# Substitutions in a minibinder against a DUF982 protein

The target was a DUF982 domain-containing protein from Phyllobacteriaceae.

Target sequence: MNHATFDRPVPVFIGLGFPQEIENVLDAYNILIEWNGIPDLDRAGAIEVCRKAIRGERDGKDAREAFQRFVRGKGILAEDAYSNAASRLAREWSVQP

Starting binder sequence: SAEEILRKKARRFMEYLAEDLDPDKLAEQVKGGIRFFAYNYTAKTAAAEGLSEEESERLFRQAIAIGLEIGRELFPGVPEEFYDELHREYLQ

Predicted starting complex, target first:
């Protein structure tokens, strides 16, 4: 059981630019704690699971799932649909005069 | 004008996005798509034009506002609370 790292990275848009690959519980936790949004259950739940994983009480995989739910709900998860739409737009504009 | 280009690109992005959305996650994907477009457009424009941090923040807010307009137009079935949440988060 790995309490500190994710079994797969979570690609997240934290700043202006390409997504950052969040690979471990501590980095996810810091994002959650520093988040300046309206409180919600996804944030609170993700914080609690991350705290438990840091303490060795939960699997890092559980923390990853909770964190991913939070970032998806905030619309900052780099989903394939977004990248596909952006690629199609870029090709359309590169062909136009 | 720069705003006309932004609006046209936002609309085209959302139209392409509409073809790939998961109907079981429509509202969160539209909300995420608006945010993704705004981040991506602002980053590219800031790099290309050498925008200051203040200019980039203004452009990002403009892109969010335009994305919300277009989202409501193209995805009226998404509950208003998703659009209102995004508005509160970035436009106050």
């Amino acid at each position: 059981m790995n309490h500190a790292t994710f079994d797969r990275p979570v690609p997240v848009f934290i700043g202006l630019g390409f997504p950052q690959e969040i690979e471990n519980v501590l980095d996810a936790y810091n994002i959650l704690i520093e988040w300046n949004g309206i409180p919600d259950l996804d944030r609170a739940g993700a914080i609690e699971v991350c705290r438990k994983a840091i303490r060795g009480e939960r699997d890092g995989k559980d923390a990853r799932e909770a964190f991913q739910r939070f970032v998806r709900g905030k619309g900052i998860l780099a989903e394939d649909a977004y990248s596909n739409a952006a690629s199609r737009l870029a090709r359309e504009w590169s062909v136009q005069p | 004008s720069a705003e006309e280009i932004l609006r046209k690109k936002a609309r085209r992005f959302m139209e392409y996005l509409a073809e790939d959305l998961d109907p079981d996650k429509l509202a969160e994907q539209v909300k995420g798509g608006i945010r993704f477009f705004a981040y991506n457009y602002t980053a590219k424009t800031a790099a290309a034009e050498g925008l200051s941090e203040e200019e980039s923040e203004r452009l990002f807010r403009q892109a969010i506002a335009i994305g919300l307009e277009i989202g409501r137009e193209l995805f009226p079935g998404v509950p208003e609370e998703f659009y209102d949440e995004l508005h509160r988060e970035y436009l106050q």

All structures and effects on binding described here were computed rather than measured.

## E28R and F36Y

In the starting binder, which served as the reference, Glu28 lay against target Arg72, and Phe36 against target Phe13, Tyr82 and Ala86. Together, E28R and F36Y were a probable wash for predicted binding. Arg28 hydrogen-bonded to the target's Arg72 backbone and touched Gly73. Tyr36 kept both aromatic partners and exchanged Ala86 for Ser83, suggesting that the site could accommodate an added hydroxyl.

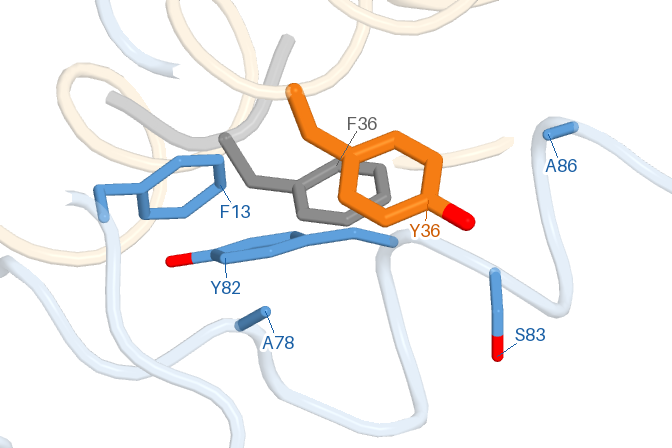
F36Y beside target Phe13, Tyr82, Ser83 and Ala86, with the old side chain gray, the new one orange and target residues blue. Dashes in these pictures mark polar contacts in a single prediction; a bond that most other predictions lack is treated as absent in the text.

## F13R and E28Q

Binder Phe13 covered target Ala85 and Ala86, while Glu28 met target Arg72. In the model, the F13R/E28Q variant looked like a far worse binder than the reference. No reliable bound arrangement emerged. Placing a charge against two alanines was the likelier cause, although the substitutions were not separated.

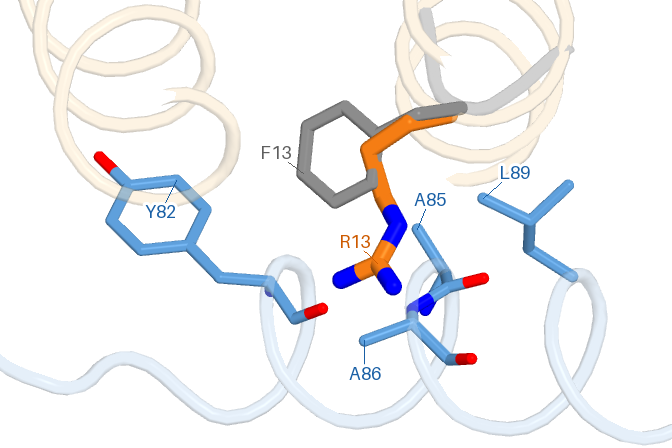
F13R laid onto the earlier design's pose, near target Tyr82, Ala85, Ala86 and Leu89.

## R12F and L17W

Binder Arg12 touched target Leu89 and formed a salt bridge with Glu92; binder Leu17 rested on target Ala81 and Tyr82. With R12F and L17W, modelled binding dropped sharply. The complex could not be placed with confidence. Phenylalanine cannot form the salt bridge, and tryptophan may have been too bulky.

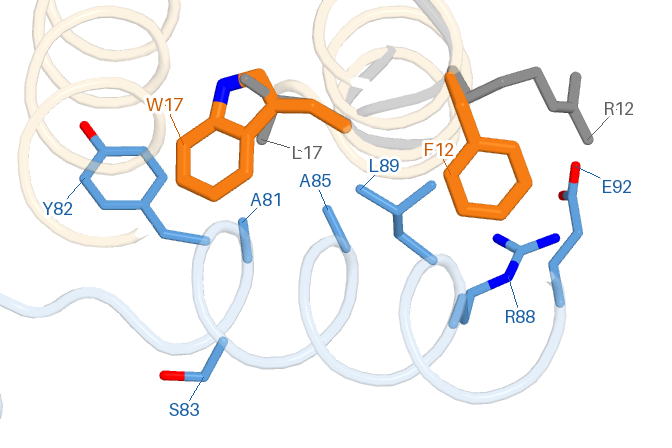
L17W and R12F laid onto the earlier design's pose, near target Ala81, Tyr82, Leu89 and Glu92.

## K9M and A43K

Binder Lys9 lay along target Leu89 and Trp93, and Ala43 only grazed target Leu16 and Gly17. Applied together, K9M and A43K were predicted to be neutral for binding. Met9 kept both partners, suggesting that lysine had contributed mainly through its hydrocarbon stem. Lys43 reached target Phe18, while binder Glu28 lost contact with target Arg72.

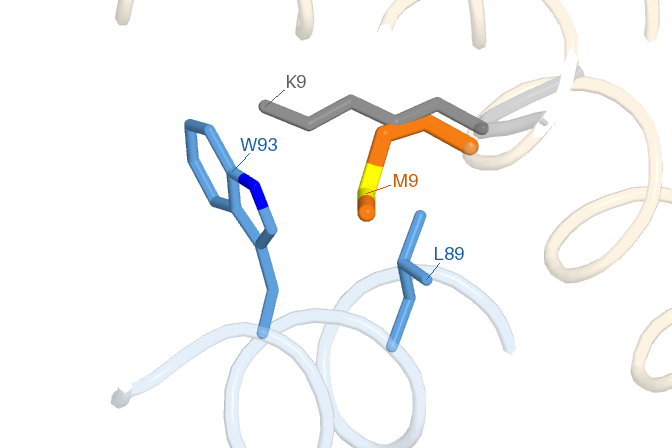
K9M beside target Leu89 and Trp93.

## E28Y and A43G

These substitutions replaced binder Glu28, next to target Arg72, and Ala43, at the fringe of target Leu16 and Gly17. In simulations of the complex, the variant was predicted to bind about as favorably as the reference. Tyr28 touched target Gly73, and Gly43 made no persistent contact. Both positions appeared tolerant, having each accepted very different residues.

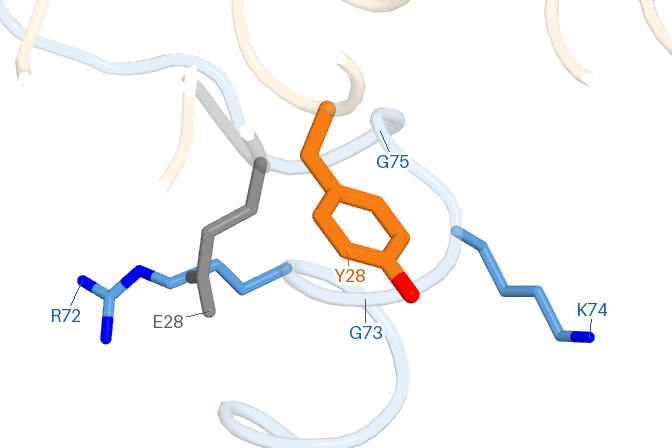
E28Y beside target Arg72, Gly73, Lys74 and Gly75.

## F13I, R35D and F60M

Binder Phe13 covered target Ala85 and Ala86, and Phe60 brushed target Leu16. Binder Arg35 ran along target Lys74, Gly75 and Ile76, hydrogen-bonding to the Lys74 backbone. The three substitutions were predicted to cause a large impairment. No dependable complex was obtained. Removing the ring at position 13 or reversing the charge at 35 could each have contributed.

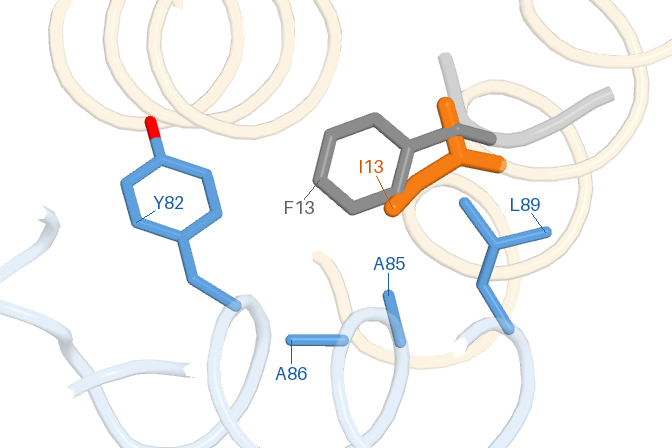
F13I with target Tyr82, Ala85, Ala86 and Leu89.

## F13L and F36V

Binder Phe13 contacted target Ala85 and Ala86, and binder Phe36 contacted target Phe13, Tyr82 and Ala86. The F13L/F36V variant looked much weaker than the reference in the prediction. Its position on the target was unresolved. Both replacements were nonpolar, so hydrophobicity alone seemed insufficient without the size or flat shape of the rings.

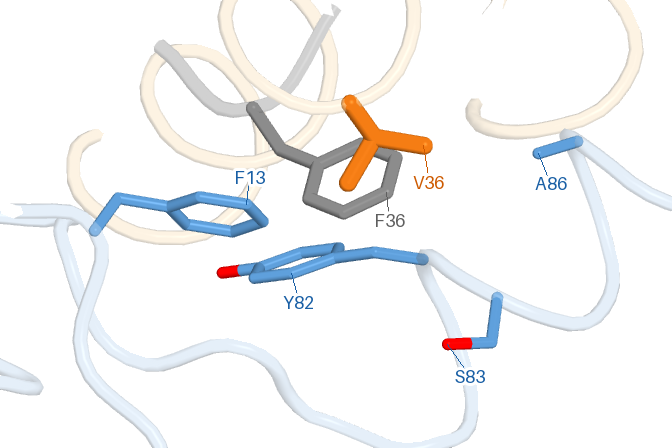
F36V with target Phe13, Tyr82, Ser83 and Ala86.

## Y16I and Y39R

Binder Tyr16 spanned target Ala85, Arg88, Leu89 and Glu92, with a hydrogen bond to the last. Binder Tyr39 touched target Phe13 and Leu16. With Y16I and Y39R, modelled binding rose, and this variant became the reference. Ile16 retained Ala85, Arg88 and Leu89 but gave up Glu92, so that hydrogen bond appeared dispensable. Arg39 kept target Phe13 and hydrogen-bonded to the Gly15 backbone, while binder Phe13 gained target Tyr82. Arginine suits exposed backbone carbonyls, but either substitution could have produced the gain.

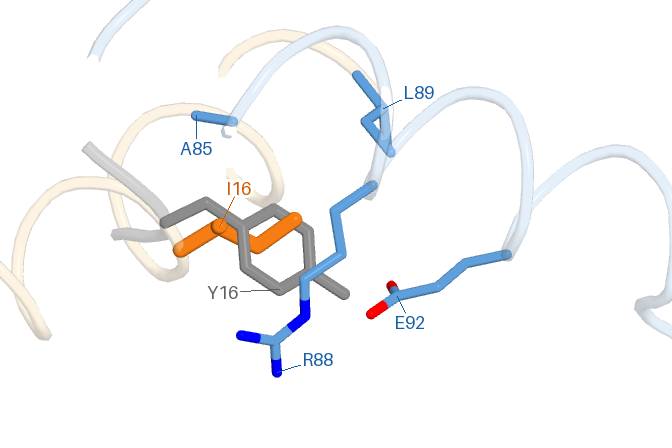
Y16I beside target Ala85, Arg88, Leu89 and Glu92.

## F13Y and N40G

Binder Phe13 now touched target Tyr82, Ala85 and Ala86, whereas Asn40 barely reached Ala86. F13Y with N40G was predicted to be detrimental to binding. Tyr13 kept both alanines and hydrogen-bonded to the target's Tyr82 backbone, but Gly40 made no lasting contact, and binder Ala43 and Lys44 lost target Phe18. The hydroxyl may have suited this nonpolar patch poorly, or glycine may have loosened the binder's second helix.

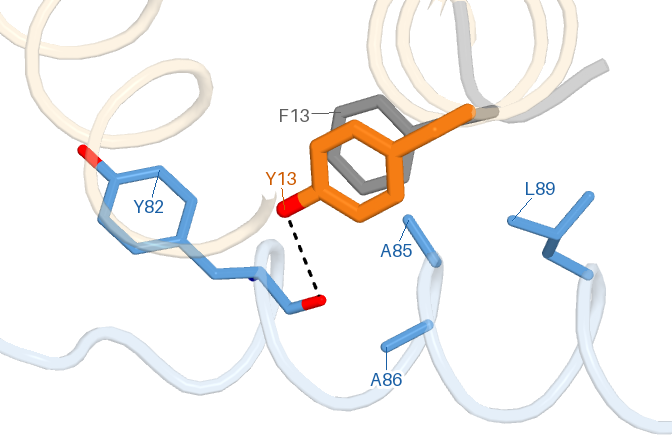
F13Y beside target Tyr82, Ala85, Ala86 and Leu89.

## L17F and Q29M

Binder Leu17 rested on target Ala81 and Tyr82, and Gln29 shared a backbone hydrogen bond with Tyr82. In the modelled complex, the L17F/Q29M variant bound about as well as the reference. Phe17 kept only Tyr82. Met29 preserved the hydrogen bond, which evidently did not require glutamine, and binder Gly33 added another to the same tyrosine. These changes may have offset one another.

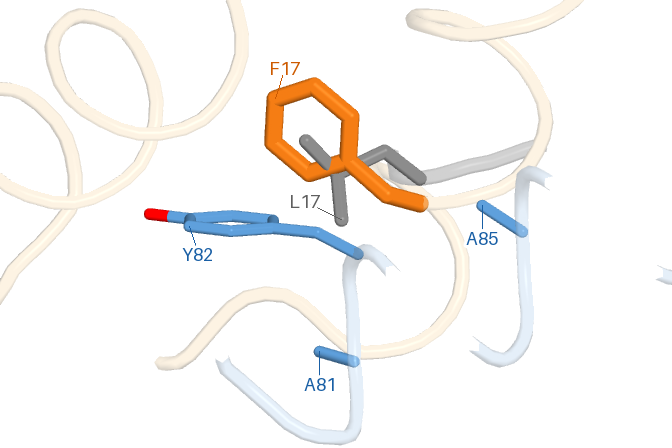
L17F beside target Ala81, Tyr82 and Ala85.

## R35L and F82Y

In the reference, binder Arg35 touched target Gly75, and binder Phe82 had no steady target contact. R35L with F82Y was a probable improvement in predicted binding, and both were carried forward. Leu35 still touched Gly75, and the binder's new Tyr82 made no regular contact. Binder Ile5 regained target Trp93 and Lys25 settled against target Arg72, although other contacts were lost. Removing a positive charge near target Lys74 may have helped, but the contacts did not clearly explain the result.

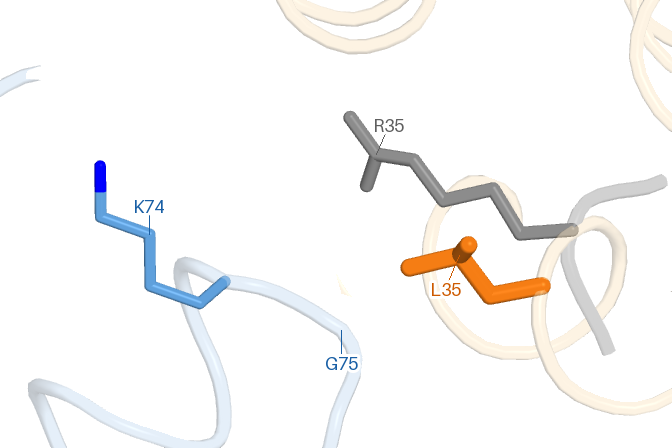
R35L beside target Lys74 and Gly75.

## L26S and Q29W

Binder Leu26 had no stable target contact, while Gln29 hydrogen-bonded to target Glu79 and, through the backbone, to Tyr82. On introducing L26S and Q29W, modelled binding fell. Trp29 lay against target Ala81 and Tyr82 and kept the backbone bond, but lost Glu79. A salt bridge from binder Glu85 to target Lys74 also disappeared. These polar losses may have mattered, or Ser26, still away from the target, may have weakened the binder's own packing.

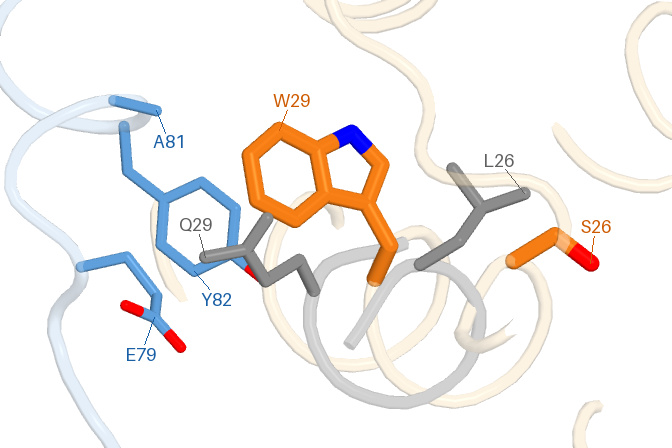
Q29W and L26S with target Glu79, Ala81 and Tyr82.

## K8R and N40Q

Binder Lys8 leaned on target Trp93, and Asn40 grazed target Ala86. The conservative pair K8R and N40Q was predicted to be detrimental to binding. Both new residues kept the same partners, so the contacts offered no explanation.

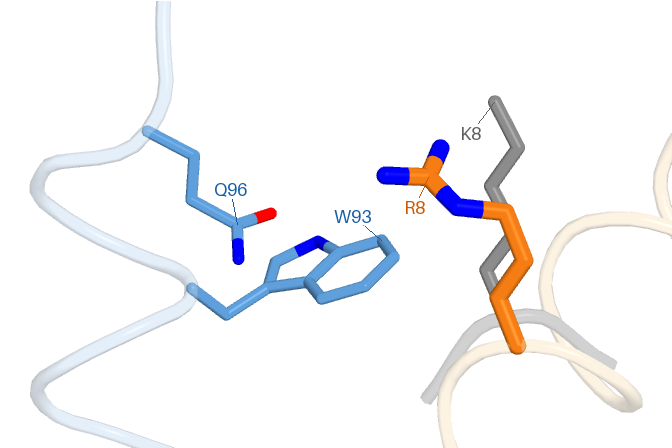
K8R beside target Trp93 and Gln96.

## F13V and R88K

Binder Phe13 covered target Ala85 and Ala86, and binder Arg88 touched target Ile38. The F13V/R88K variant was predicted to bind less favorably than the reference. Lys88 kept Ile38, but Val13 left both alanines and touched target Leu89. Binder Phe36 also lost target Phe13, and Ile5 lost target Trp93. Valine was probably too short to fill the ring's place, although R88K was not tested alone.

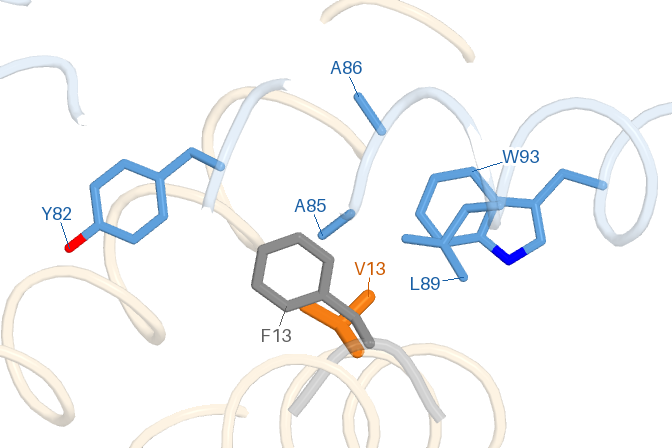
F13V near target Tyr82, Ala85, Ala86, Leu89 and Trp93.

## K25Y, G32S and G33A

Binder Lys25 lay against the like-charged target Arg72. Binder Gly32 skimmed target Gly75 and Tyr82, and Gly33 only just reached Tyr82. The three substitutions gave a large improvement in predicted binding, and this variant became the reference.

Tyr25 contacted target Arg72 and Gly73 without the charge repulsion. Ser32 fitted among target Phe13, Gly75 and Tyr82, hydrogen-bonding to Tyr82 and the Leu77 backbone. Ala33 also met target Tyr82. Small side chains plausibly filled gaps left by the glycines and steadied the helix, but the individual contributions were not resolved.

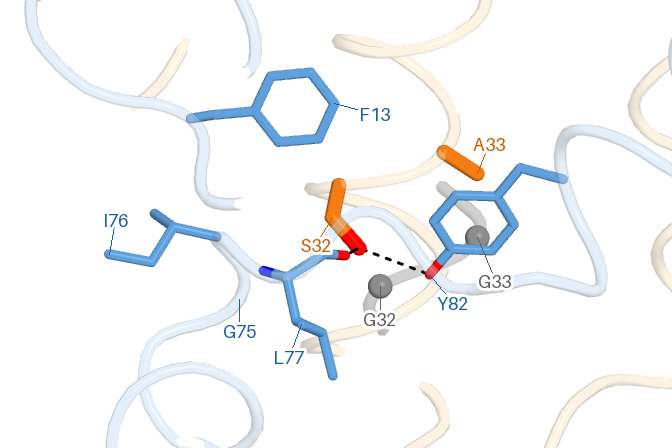
G32S and G33A beside target Phe13, Gly75, Leu77 and Tyr82.

## R12H, F36R and K44M

Binder Arg12 touched target Leu89 and paired with Glu92, close to the like-charged Arg88. Binder Phe36 contacted target Phe13, Tyr82 and Ser83, while Lys44 had no consistent partner. In the model, the triple variant looked far worse than the reference. It yielded no credible binding geometry. Histidine may have been unable to sustain the salt bridge, and arginine would have brought charge into an aromatic cluster.

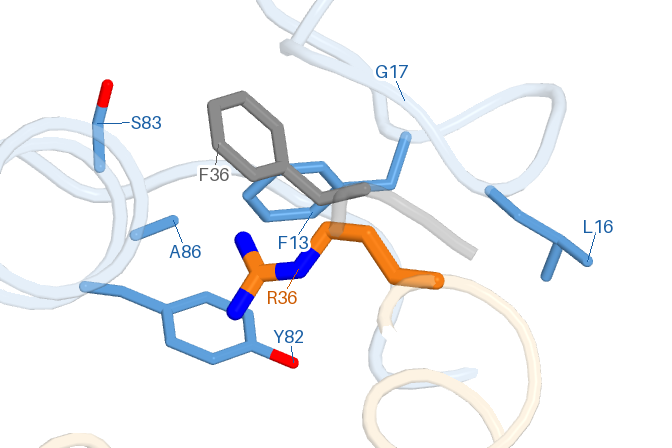
F36R with target Phe13, Tyr82, Ser83 and Ala86.

## K9L and Y25I

Binder Lys9 lay along target Leu89 and Trp93, and Tyr25 against target Arg72 and Gly73. With K9L and Y25I, modelled binding held steady. Leu9 kept both partners, as methionine had, and Ile25 retained Arg72. Binder Ser32 lost target Phe13 but gained Ile76 and a backbone hydrogen bond with Gly75. Neither the charge at position 9 nor the ring at 25 seemed essential.

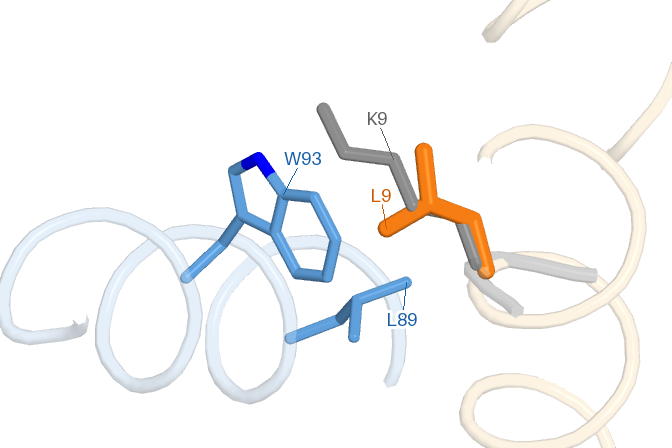
K9L beside target Leu89 and Trp93.

## Final design and the target's preferences

The best design was the K25Y/G32S/G33A variant, which also carried Y16I, Y39R, R35L and F82Y. It was predicted to bind far better than the starting binder, with a confidently modelled interface.

Final binder sequence: SAEEILRKKARRFMEILAEDLDPDYLAEQVKSAILFFARNYTAKTAAAEGLSEEESERLFRQAIAIGLEIGRELFPGVPEEYYDELHREYLQ

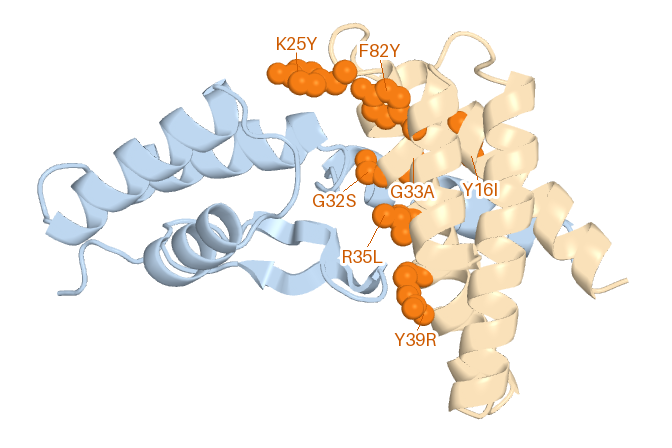
The final complex, with the target pale blue, the binder pale orange and side chains that differ from the start as orange spheres.

Along the binder's first helix, the predictions favored nonpolar coverage of the target helix spanning Ala81 to Trp93. This came from Phe13, Ile16 and Leu17, with Ile5, Lys8 and Lys9 reaching target Trp93; methionine or leucine also served at position 9. Binder Arg12 and Glu19 supplied salt bridges to target Glu92 and Arg88, respectively.

On the second helix, they favored small residues at 32 and 33, with serine supplying hydrogen bonds, and an aromatic ring at 36 against target Phe13 and Tyr82. The best design also had Gln29 bonded to target Glu79, Leu35 against target Phe13, and Arg39 bonded to the target's Leu16 backbone. In the preceding loop, an uncharged residue at 25 appeared to suit target Arg72. Positions 28 and 43 were comparatively permissive.

The predictions disfavored every variant that replaced binder Phe13, Arg12 or Asn40, removed the ring at 36, or placed tryptophan at 17 or 29. Each of those variants carried additional substitutions, so these cautions remain inferences, best supported for binder Phe13.